# Side-chain variants of an antibody Fv against a bacterial cytoplasmic protein

The target was a bacterial cytoplasmic protein with the sequence: MPNTADKQTSPQQELIDAINQIMPFGKYQGRRLLELPEPYLVWFHKEGFPNNKLGRQLALIYEVKLNGLEGMLKPLLKRKAPK

The starting design was an antibody Fv with these heavy and light variable domains: VH: QVQLVQSGAEVKKPGSSVKVSCKASGYTSLFHLISWVRQAPGQGLEYLGYINPSDGETNYNEKFKGRVTITADKSTSTAYMELSSLRSEDTAVYYCARSLFIGGKIVIGTVWGQGTMVTVSS VL: DVVMTQSPLSLPVTLGQPASISCRSSQSLVSSDGDTYLNWFQQRPGQSPRRLIYKVSNRSSGVPDRFSGSGSGTDFTLKISRVEAEDVGVYYCMQNLQLPLTFGQGTKLEIK

Backbone model:
Amino acid sequence: MPNTADKQTSPQQELIDAINQIMPFGKYQGRRLLELPEPYLVWFHKEGFPNNKLGRQLALIYEVKLNGLEGMLKPLLKRKAPK
Amino acid sequence: QVQLVQSGAEVKKPGSSVKVSCKASGYTSLFHLISWVRQAPGQGLEYLGYINPSDGETNYNEKFKGRVTITADKSTSTAYMELSSLRSEDTAVYYCARSLFIGGKIVIGTVWGQGTMVTVSS
Amino acid sequence: DVVMTQSPLSLPVTLGQPASISCRSSQSLVSSDGDTYLNWFQQRPGQSPRRLIYKVSNRSSGVPDRFSGSGSGTDFTLKISRVEAEDVGVYYCMQNLQLPLTFGQGTKLEIK
């Protein structure tokens, strides 16, 4: 067994983090990134995603939506409190 | 946005090797692979394999296993495909393509390189 | 490997007329998630391929609505409702259910 704790987030965990990330600003502030409207993500793609972790997450969600992969990822969404 | 720029055309003799480069610009993530596909003159498309540049994981089409080697250099954002023991049948345009790997599925076709013609002749 | 078989391999079409291309897979392309992993690619003369359709019937961004895909299981069809001059090229079906990724032989669409 490896004797050190894994310090890097696995590809699977990076995906889970991205789909559960909350949009921190803008018209859809407060929504999970996976729940952003596709036209909004298309706009980001055209104008450029932010050059930071959030931007990389947005770009991933953009590609997930354009390739029809949302359905396989929805079960990985963390539960929200009922409103 | 994302672009893939490939190295220039090559003319090779049978039995030699060729190494084609594919430089990526723009956004990349842990889920992006570089896939390699070739197309012989007047023929269809054929999958060679992929590399995940983030961790070096590769997959090879068994048809080419033993002759194809796919590598990546993260510092230059460049992937390489090397084909050894070249035959005339390996004359083709070689493409790199950006793929997304999620949930056991490889999605290809969002971004392709311009292609690299490799001609194998005596 | 999943074998993808296209017909016809050559398709001369009059401008403004419909075109239809068939693709058959040697096994079902339906995943355990309920989706079907069949794609269509277009390669215009002198260009790299581009994806037109994914998951049987979904058009990729920027693809005109005159392109449509249908089918299920092992039998699939790409249709062009009214062929335009820019549609000349070779069309490939491709499965991404499993590795290795496999393509059909291609259908060359020409204006007659």
């Amino acid at each position: 067994m490896p004797n050190t704790a894994d310090k890097q987030t696995s590809p699977q965990q990076e995906l889970i983090d991205a789909i559960n990330q909350i949009m921190p600003f803008g018209k859809y502030q407060g929504r999970r990134l996976l729940e952003l409207p596709e036209p909004y993500l298309v706009w980001f793609h055209k104008e450029g995603f932010p050059n930071n972790k959030l931007g990389r997450q947005l770009a991933l969600i953009y590609e997930v939506k354009l390739n029809g992969l949302e359905g396989m990822l929805k079960p990985l969404l963390k539960r929200k409190a009922p409103k | 946005q994302v672009q893939l720029v490939q190295s220039g055309a090559e003319v090779k003799k049978p039995g030699s090797s060729v190494k084609v480069s594919c430089k990526a610009s723009g956004y990349t993530s842990l889920f992006h692979l570089i896939s390699w596909v070739r197309q012989a003159p007047g023929q269809g498309l054929e999958y060679l394999g992929y590399i995940n540049p983030s961790d070096g994981e590769t997959n090879y089409n068994e048809k080419f296993k033993g002759r194809v080697t796919i590598t990546a250099d993260k510092s230059t954002s460049t992937a390489y495909m090397e084909l050894s023991s070249l035959r005339s049948e390996d004359t083709a345009v070689y493409y790199c393509a950006r793929s997304l790997f999620i949930g056991g599925k490889i999605v290809i076709g969002t971004v392709w390189g311009q292609g690299t013609m490799v001609t194998v002749s005596s | 490997d999943v074998v993808m078989t296209q017909s016809p391999l050559s398709l001369p079409v009059t401008l403004g007329q419909p075109a239809s291309i068939s693709c058959r897979s040697s096994q079902s392309l339906v995943s355990s998630d309920g989706d079907t992993y069949l794609n269509w690619f277009q390669q215009r003369p002198g260009q790299s391929p581009r994806r037109l359709i994914y998951k049987v019937s979904n058009r990729s961004s920027g693809v005109p609505d005159r392109f449509s895909g249908s089918g299920s299981g092992t039998d699939f069809t790409l249709k062009i409702s009214r062929v335009e001059a820019e549609d000349v090229g070779v069309y490939y079906c491709m499965q991404n259910l499993q590795l290795p990724l496999t393509f059909g032989q291609g259908t060359k669409l020409e204006i007659k």

Residues are numbered sequentially along each chain, not by an antibody scheme. The site on the target was largely helical, combining nonpolar residues (L15, L60, V64, L69, M72, L73 and L76) with the acidic E14 and E63 and the polar N67. In the starting design, the first and third heavy-chain binding loops, CDR-H1 and CDR-H3, lay against these helices, while the light chain met target L66 to G68.

All structures and binding effects described here were predicted by computation, and none is an experimental finding. Each mutant was compared with the current lead, initially the starting design.

## Heavy I102L

I judged heavy I102L a predicted loss for binding. In CDR-H3, the isoleucine had rested against target L15, L69 and L73. Leucine is equally large but branches differently, which may have mattered here, although the mutant could not be placed reliably enough to tell.

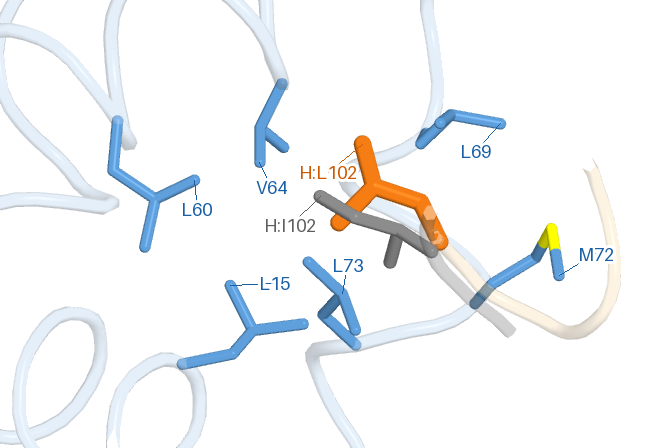
Heavy I102L is shown near target L15, L69 and L73, with the old side chain gray, the new one orange and target residues blue. Dashes in these pictures mark polar contacts in a single prediction; the text follows the consensus of the predictions, so the two can differ.

## Heavy H32T + light D33L

Once heavy H32T + light D33L was introduced, the predicted interaction weakened. Heavy H32 had hydrogen-bonded to target E63, whereas light D33 only grazed target M72. Threonine may have been too short to keep that bond, but the modelled complex was uncertain and neither change was tested alone.

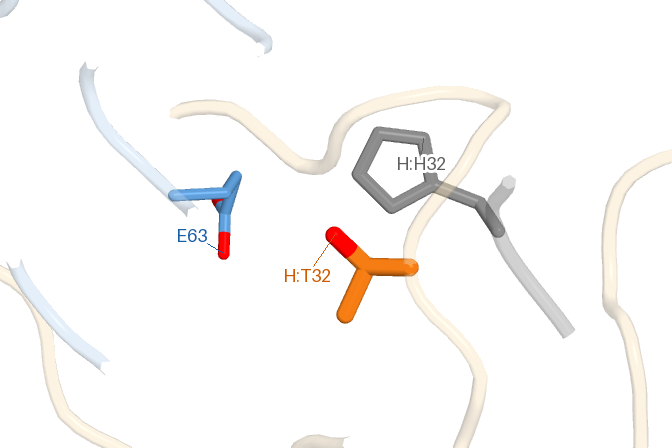
Heavy H32T is shown beside target E63.

## Heavy Y27F + heavy T110V

As a result of heavy Y27F + T110V, computed affinity decreased. Heavy Y27 had lain against target A59, and heavy T110 had brushed target N67. Both changes removed a hydroxyl group, but without a dependable structure the loss could not be traced to either.

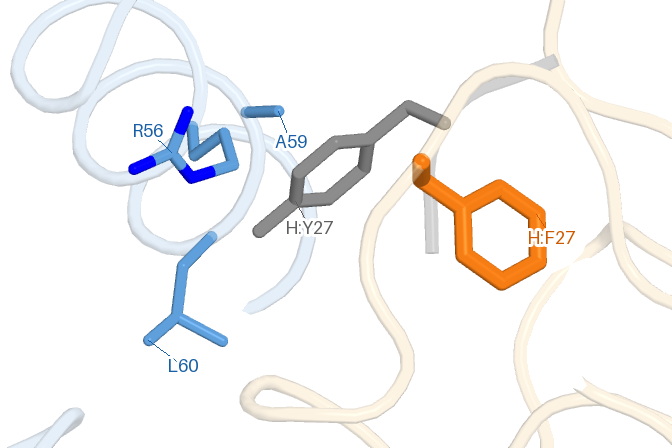
Heavy Y27F is shown with target R56, A59 and L60.

## Heavy F31N + heavy G104Q

Heavy F31N + G104Q counted as a setback for predicted binding. The ring of heavy F31 had nestled among target P11, E14, L15 and L60, while heavy G104 had no lasting contact. A small polar asparagine would plausibly cover that patch less well, although the mutant's binding geometry remained unresolved.

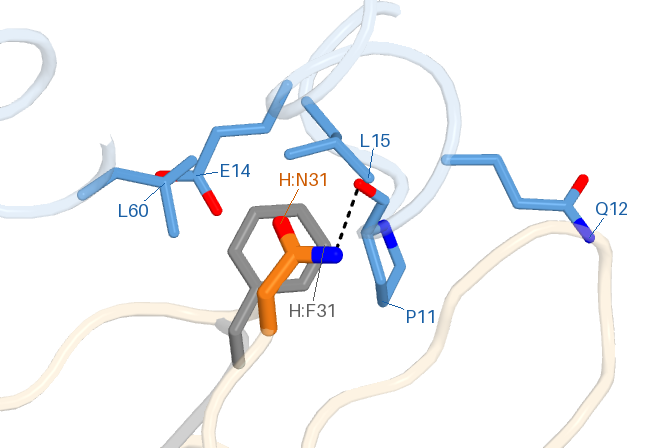
Heavy F31N is shown among target P11, E14, L15 and L60.

## Heavy L100I + heavy V107Y

With heavy L100I + V107Y in place, the modelled interaction grew weaker. Heavy L100 had leaned on target E63, and heavy V107 on target N67. Altered branching or added bulk might have disturbed CDR-H3, but no trustworthy arrangement emerged to support either explanation.

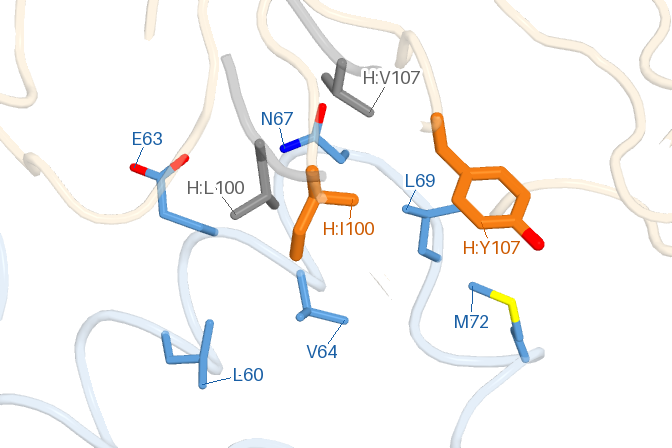
Heavy L100I + V107Y is shown near target E63, V64, N67 and L69.

## Heavy L30H + heavy V107N

Following heavy L30H + V107N, predicted affinity held about level. Heavy H30 touched target P11 where leucine had touched E14, and heavy N107 kept the contact with target N67. Elsewhere, heavy I102 lost target L73. These exchanges apparently offered no net advantage, and the starting design remained the current lead.

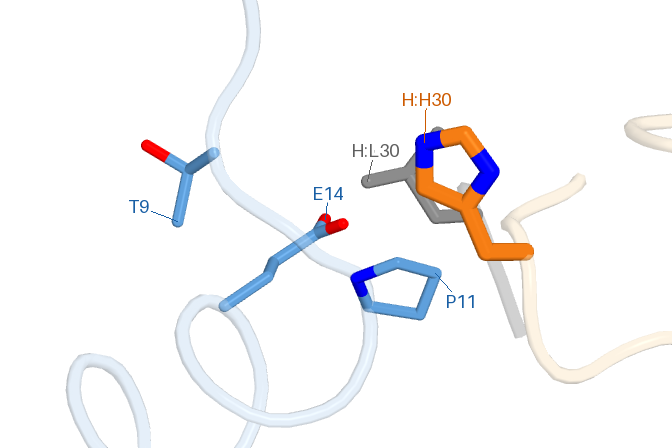
Heavy L30H is shown with target T9, P11 and E14.

## Heavy V107T + heavy T110E

I rated heavy V107T + T110E unfavorable for predicted binding. Both original residues had bordered target N67, heavy T110 only marginally. Adding polarity and a negative charge there may have carried a cost in shedding water, though the new contacts could not be established.

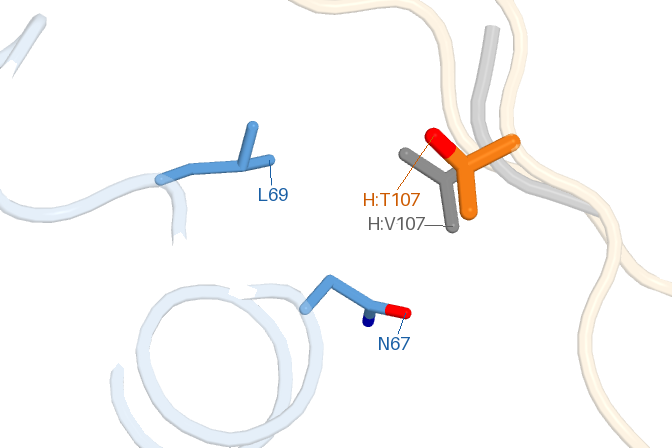
Heavy V107T, laid onto the earlier design's pose, is shown near target N67 and L69.

## Heavy F31Y

Once heavy F31Y was made, the computed interaction weakened. The change added only a hydroxyl to the ring that had contacted target P11, E14, L15 and L60. This partly nonpolar patch may suit an unsubstituted ring better, but the mutant gave no reliable complex to inspect.

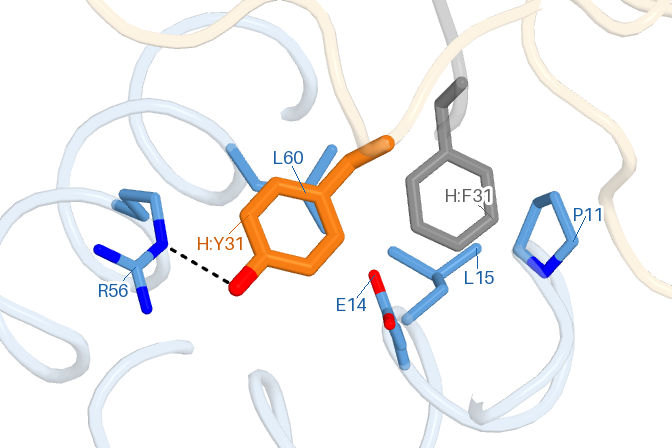
Heavy F31Y is shown among target P11, E14, L15 and L60.

## Heavy Y27I + light Y37F

Heavy Y27I + light Y37F lowered the expected affinity. The pair removed the heavy-chain ring beside target A59 and the hydroxyl of a light-chain residue that skimmed target L69 and M72. The mutant's placement was uncertain, leaving the cause open.

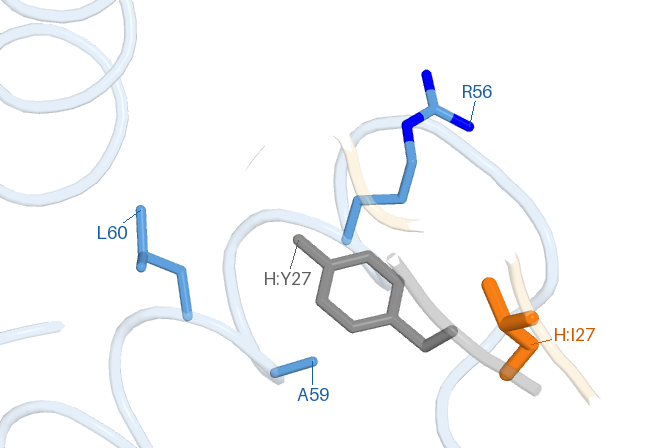
Heavy Y27I, superimposed on the earlier design's pose, is shown with target R56, A59 and L60.

## Heavy L30R

I judged heavy L30R a large gain for predicted binding. Leucine had simply rested against target E14. Arginine kept that contact, formed a salt bridge with the same glutamate, lay against target P11 and hydrogen-bonded to the backbone of target T9. Its reach and positive charge probably suited this acidic edge better than leucine or the shorter, mostly neutral histidine. This mutant became the current lead.

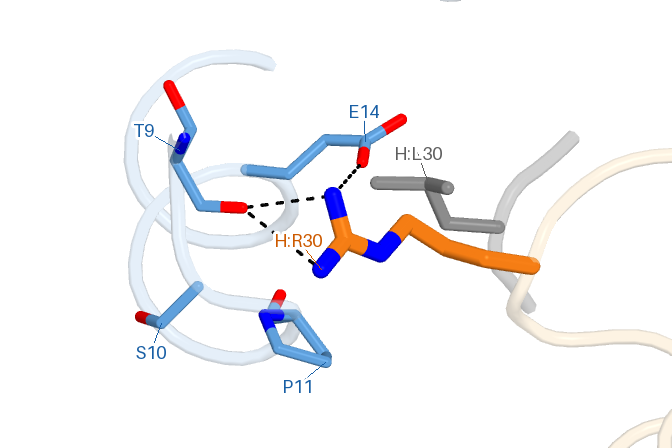
Heavy L30R is shown with target T9, S10, P11 and E14.

## Heavy I102L + light Y37W

Once heavy I102L + light Y37W was added, the predicted interaction strengthened. Heavy L102 retained target L15 and L69 but lost L73. Light W37 covered target L69 and M72, where the current lead's tyrosine had made no stable contact. Since heavy I102L alone had fared worse, the larger tryptophan ring was a plausible source of the gain, but that earlier test lacked heavy R30. Both changes were carried forward.

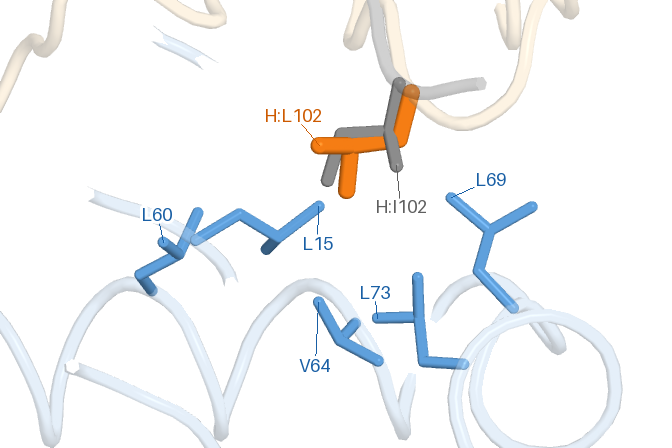
Heavy I102L is shown among target L15, L60, V64, L69 and L73.

## Heavy H32R + heavy K105L

As a result of heavy H32R + K105L, computed affinity fell sharply. Heavy R32 replaced the histidine's hydrogen bond to target E63 with a salt bridge, and heavy L105 settled against target M72, which lysine had scarcely reached. However, heavy Y27 lost the hydrogen bond it made to the target R56 backbone in the current lead, and heavy R30 lost its packing against target E14. The longer arginine may have displaced CDR-H1, although its effect was not isolated.

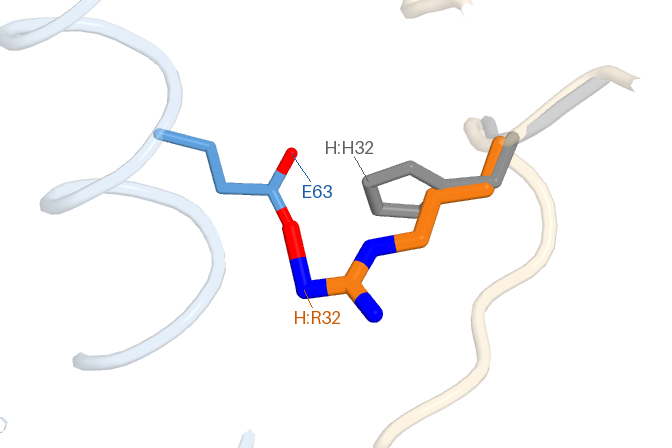
Heavy H32R is shown beside target E63.

## Heavy Y27K + heavy F31Y

Heavy Y27K + F31Y ranked as a loss for modelled binding. Heavy K27 gave up the bond to the target R56 backbone and the contacts with A59 and E63. Heavy Y31 gained hydrogen bonds to target E14 and the P11 backbone but left L15. Heavy L102 picked up target L60, while heavy R30 lost its packing against target E14 and heavy H32 its bond to target E63. The new bonds apparently could not offset these losses.

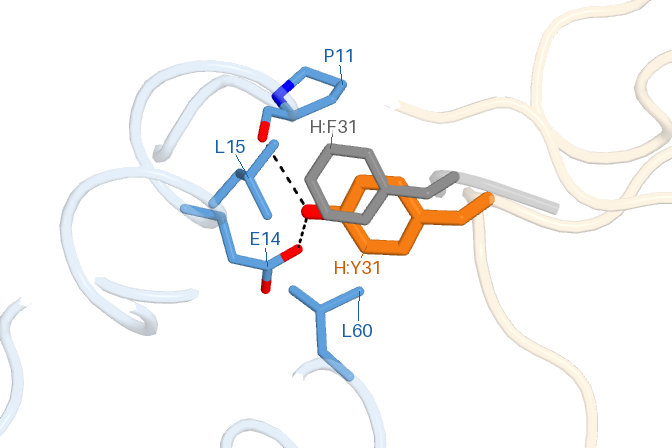
Heavy F31Y is shown with target P11, E14, L15 and L60.

## Heavy R98Y + light D33Y

After heavy R98Y + light D33Y was introduced, the predicted interaction weakened. Heavy Y98 made no persistent contact, forfeiting the salt bridge to target E63, and heavy Y27 lost its bond to the target R56 backbone. Light Y33 engaged target M72 more fully than aspartate had, and heavy L102 reached target L60. The added packing seemed insufficient to replace the polar interactions.

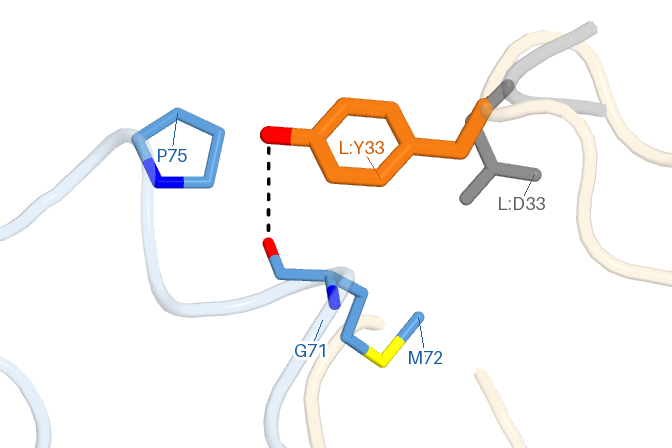
Light D33Y is shown near target G71, M72 and P75.

## Heavy R30K + heavy L100F

Heavy R30K + L100F brought a large decrease in expected affinity. Heavy K30 touched only target P11, losing the E14 interactions and the T9 backbone bond. Heavy F100 kept target E63 and L69 and exchanged N67 for L60 and V64, while heavy L102 regained target L73. The contacts suggested that positive charge alone could not replace arginine's reach and bonding geometry, though the bulkier phenylalanine may also have contributed.

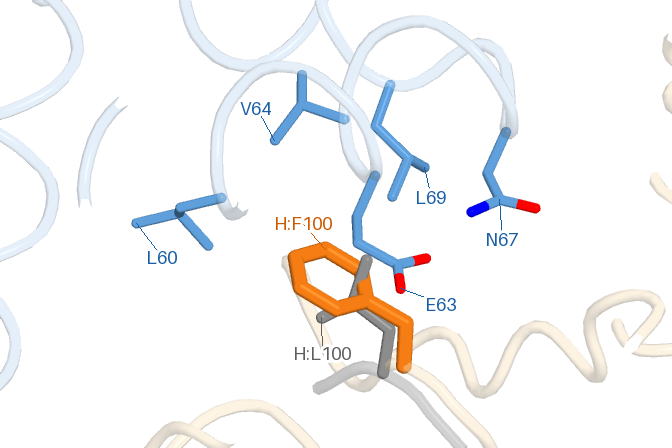
Heavy L100F is shown among target L60, E63, V64, N67 and L69.

## Heavy L102V + heavy G103Y

I rated heavy L102V + G103Y a gain for predicted binding. Although smaller, heavy V102 kept target L15 and L69 and added V64 and L73. Heavy Y103 spread across target L15, M72, L73 and L76, where glycine had only grazed M72. Heavy K105 also came to rest on target L69 and M72. Fuller coverage of this nonpolar surface probably outweighed losing heavy Y27's bond to target R56 and heavy R30's packing against target E14. Both changes were kept.

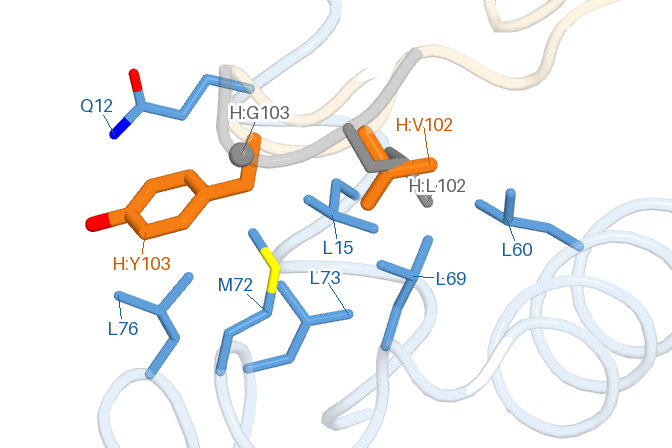
Heavy L102V + G103Y is shown with target L15, L69, M72, L73 and L76.

## The final design and the target's preferences

The best design overall carried heavy L30R + I102V + G103Y and light Y37W, and was predicted to bind far better than the start, with a confidently modelled interface.

Its sequence was: VH: QVQLVQSGAEVKKPGSSVKVSCKASGYTSRFHLISWVRQAPGQGLEYLGYINPSDGETNYNEKFKGRVTITADKSTSTAYMELSSLRSEDTAVYYCARSLFVYGKIVIGTVWGQGTMVTVSS VL: DVVMTQSPLSLPVTLGQPASISCRSSQSLVSSDGDTWLNWFQQRPGQSPRRLIYKVSNRSSGVPDRFSGSGSGTDFTLKISRVEAEDVGVYYCMQNLQLPLTFGQGTKLEIK

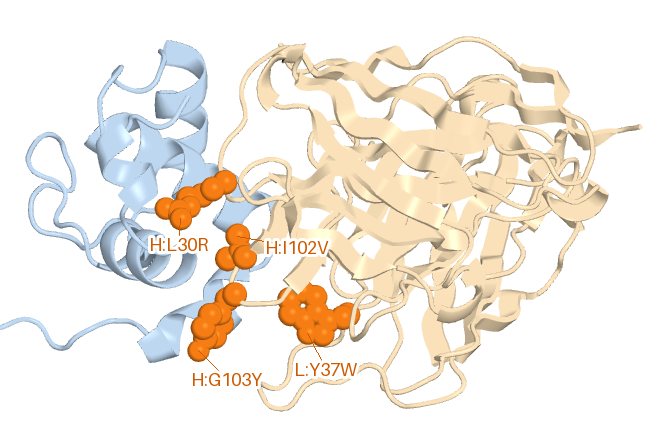
The whole final complex is shown with the target pale blue, the binder pale orange and side chains that differ from the start as orange spheres.

The predictions favored specific polar partners for the target's glutamates. Arginine at heavy 30, bridging to target E14 and bonding to the T9 backbone, was the only gain isolated to a single change. Heavy H32 and R98 served target E63, while light R51 and K55, never varied, bonded to target N67 and the G68 backbone, respectively.

On the nonpolar surface, they favored phenylalanine at heavy 31 against target L15 and L60, and a compact valine at heavy 102 beside tyrosine at heavy 103, together covering target L15, V64, L69, M72, L73 and L76. Tryptophan at light 37 lay over target L69 and M72, with heavy Y27, L100, K105 and V107 completing the packing.

The predictions argued against tyrosine at heavy 31 and, on the weaker evidence of paired changes, against asparagine there, lysine at heavy 30, or replacing heavy Y27, H32, R98, L100 or T110. Added contacts did not rescue predicted affinity in mutants that gave up an existing salt bridge or hydrogen bond to target E14 or E63.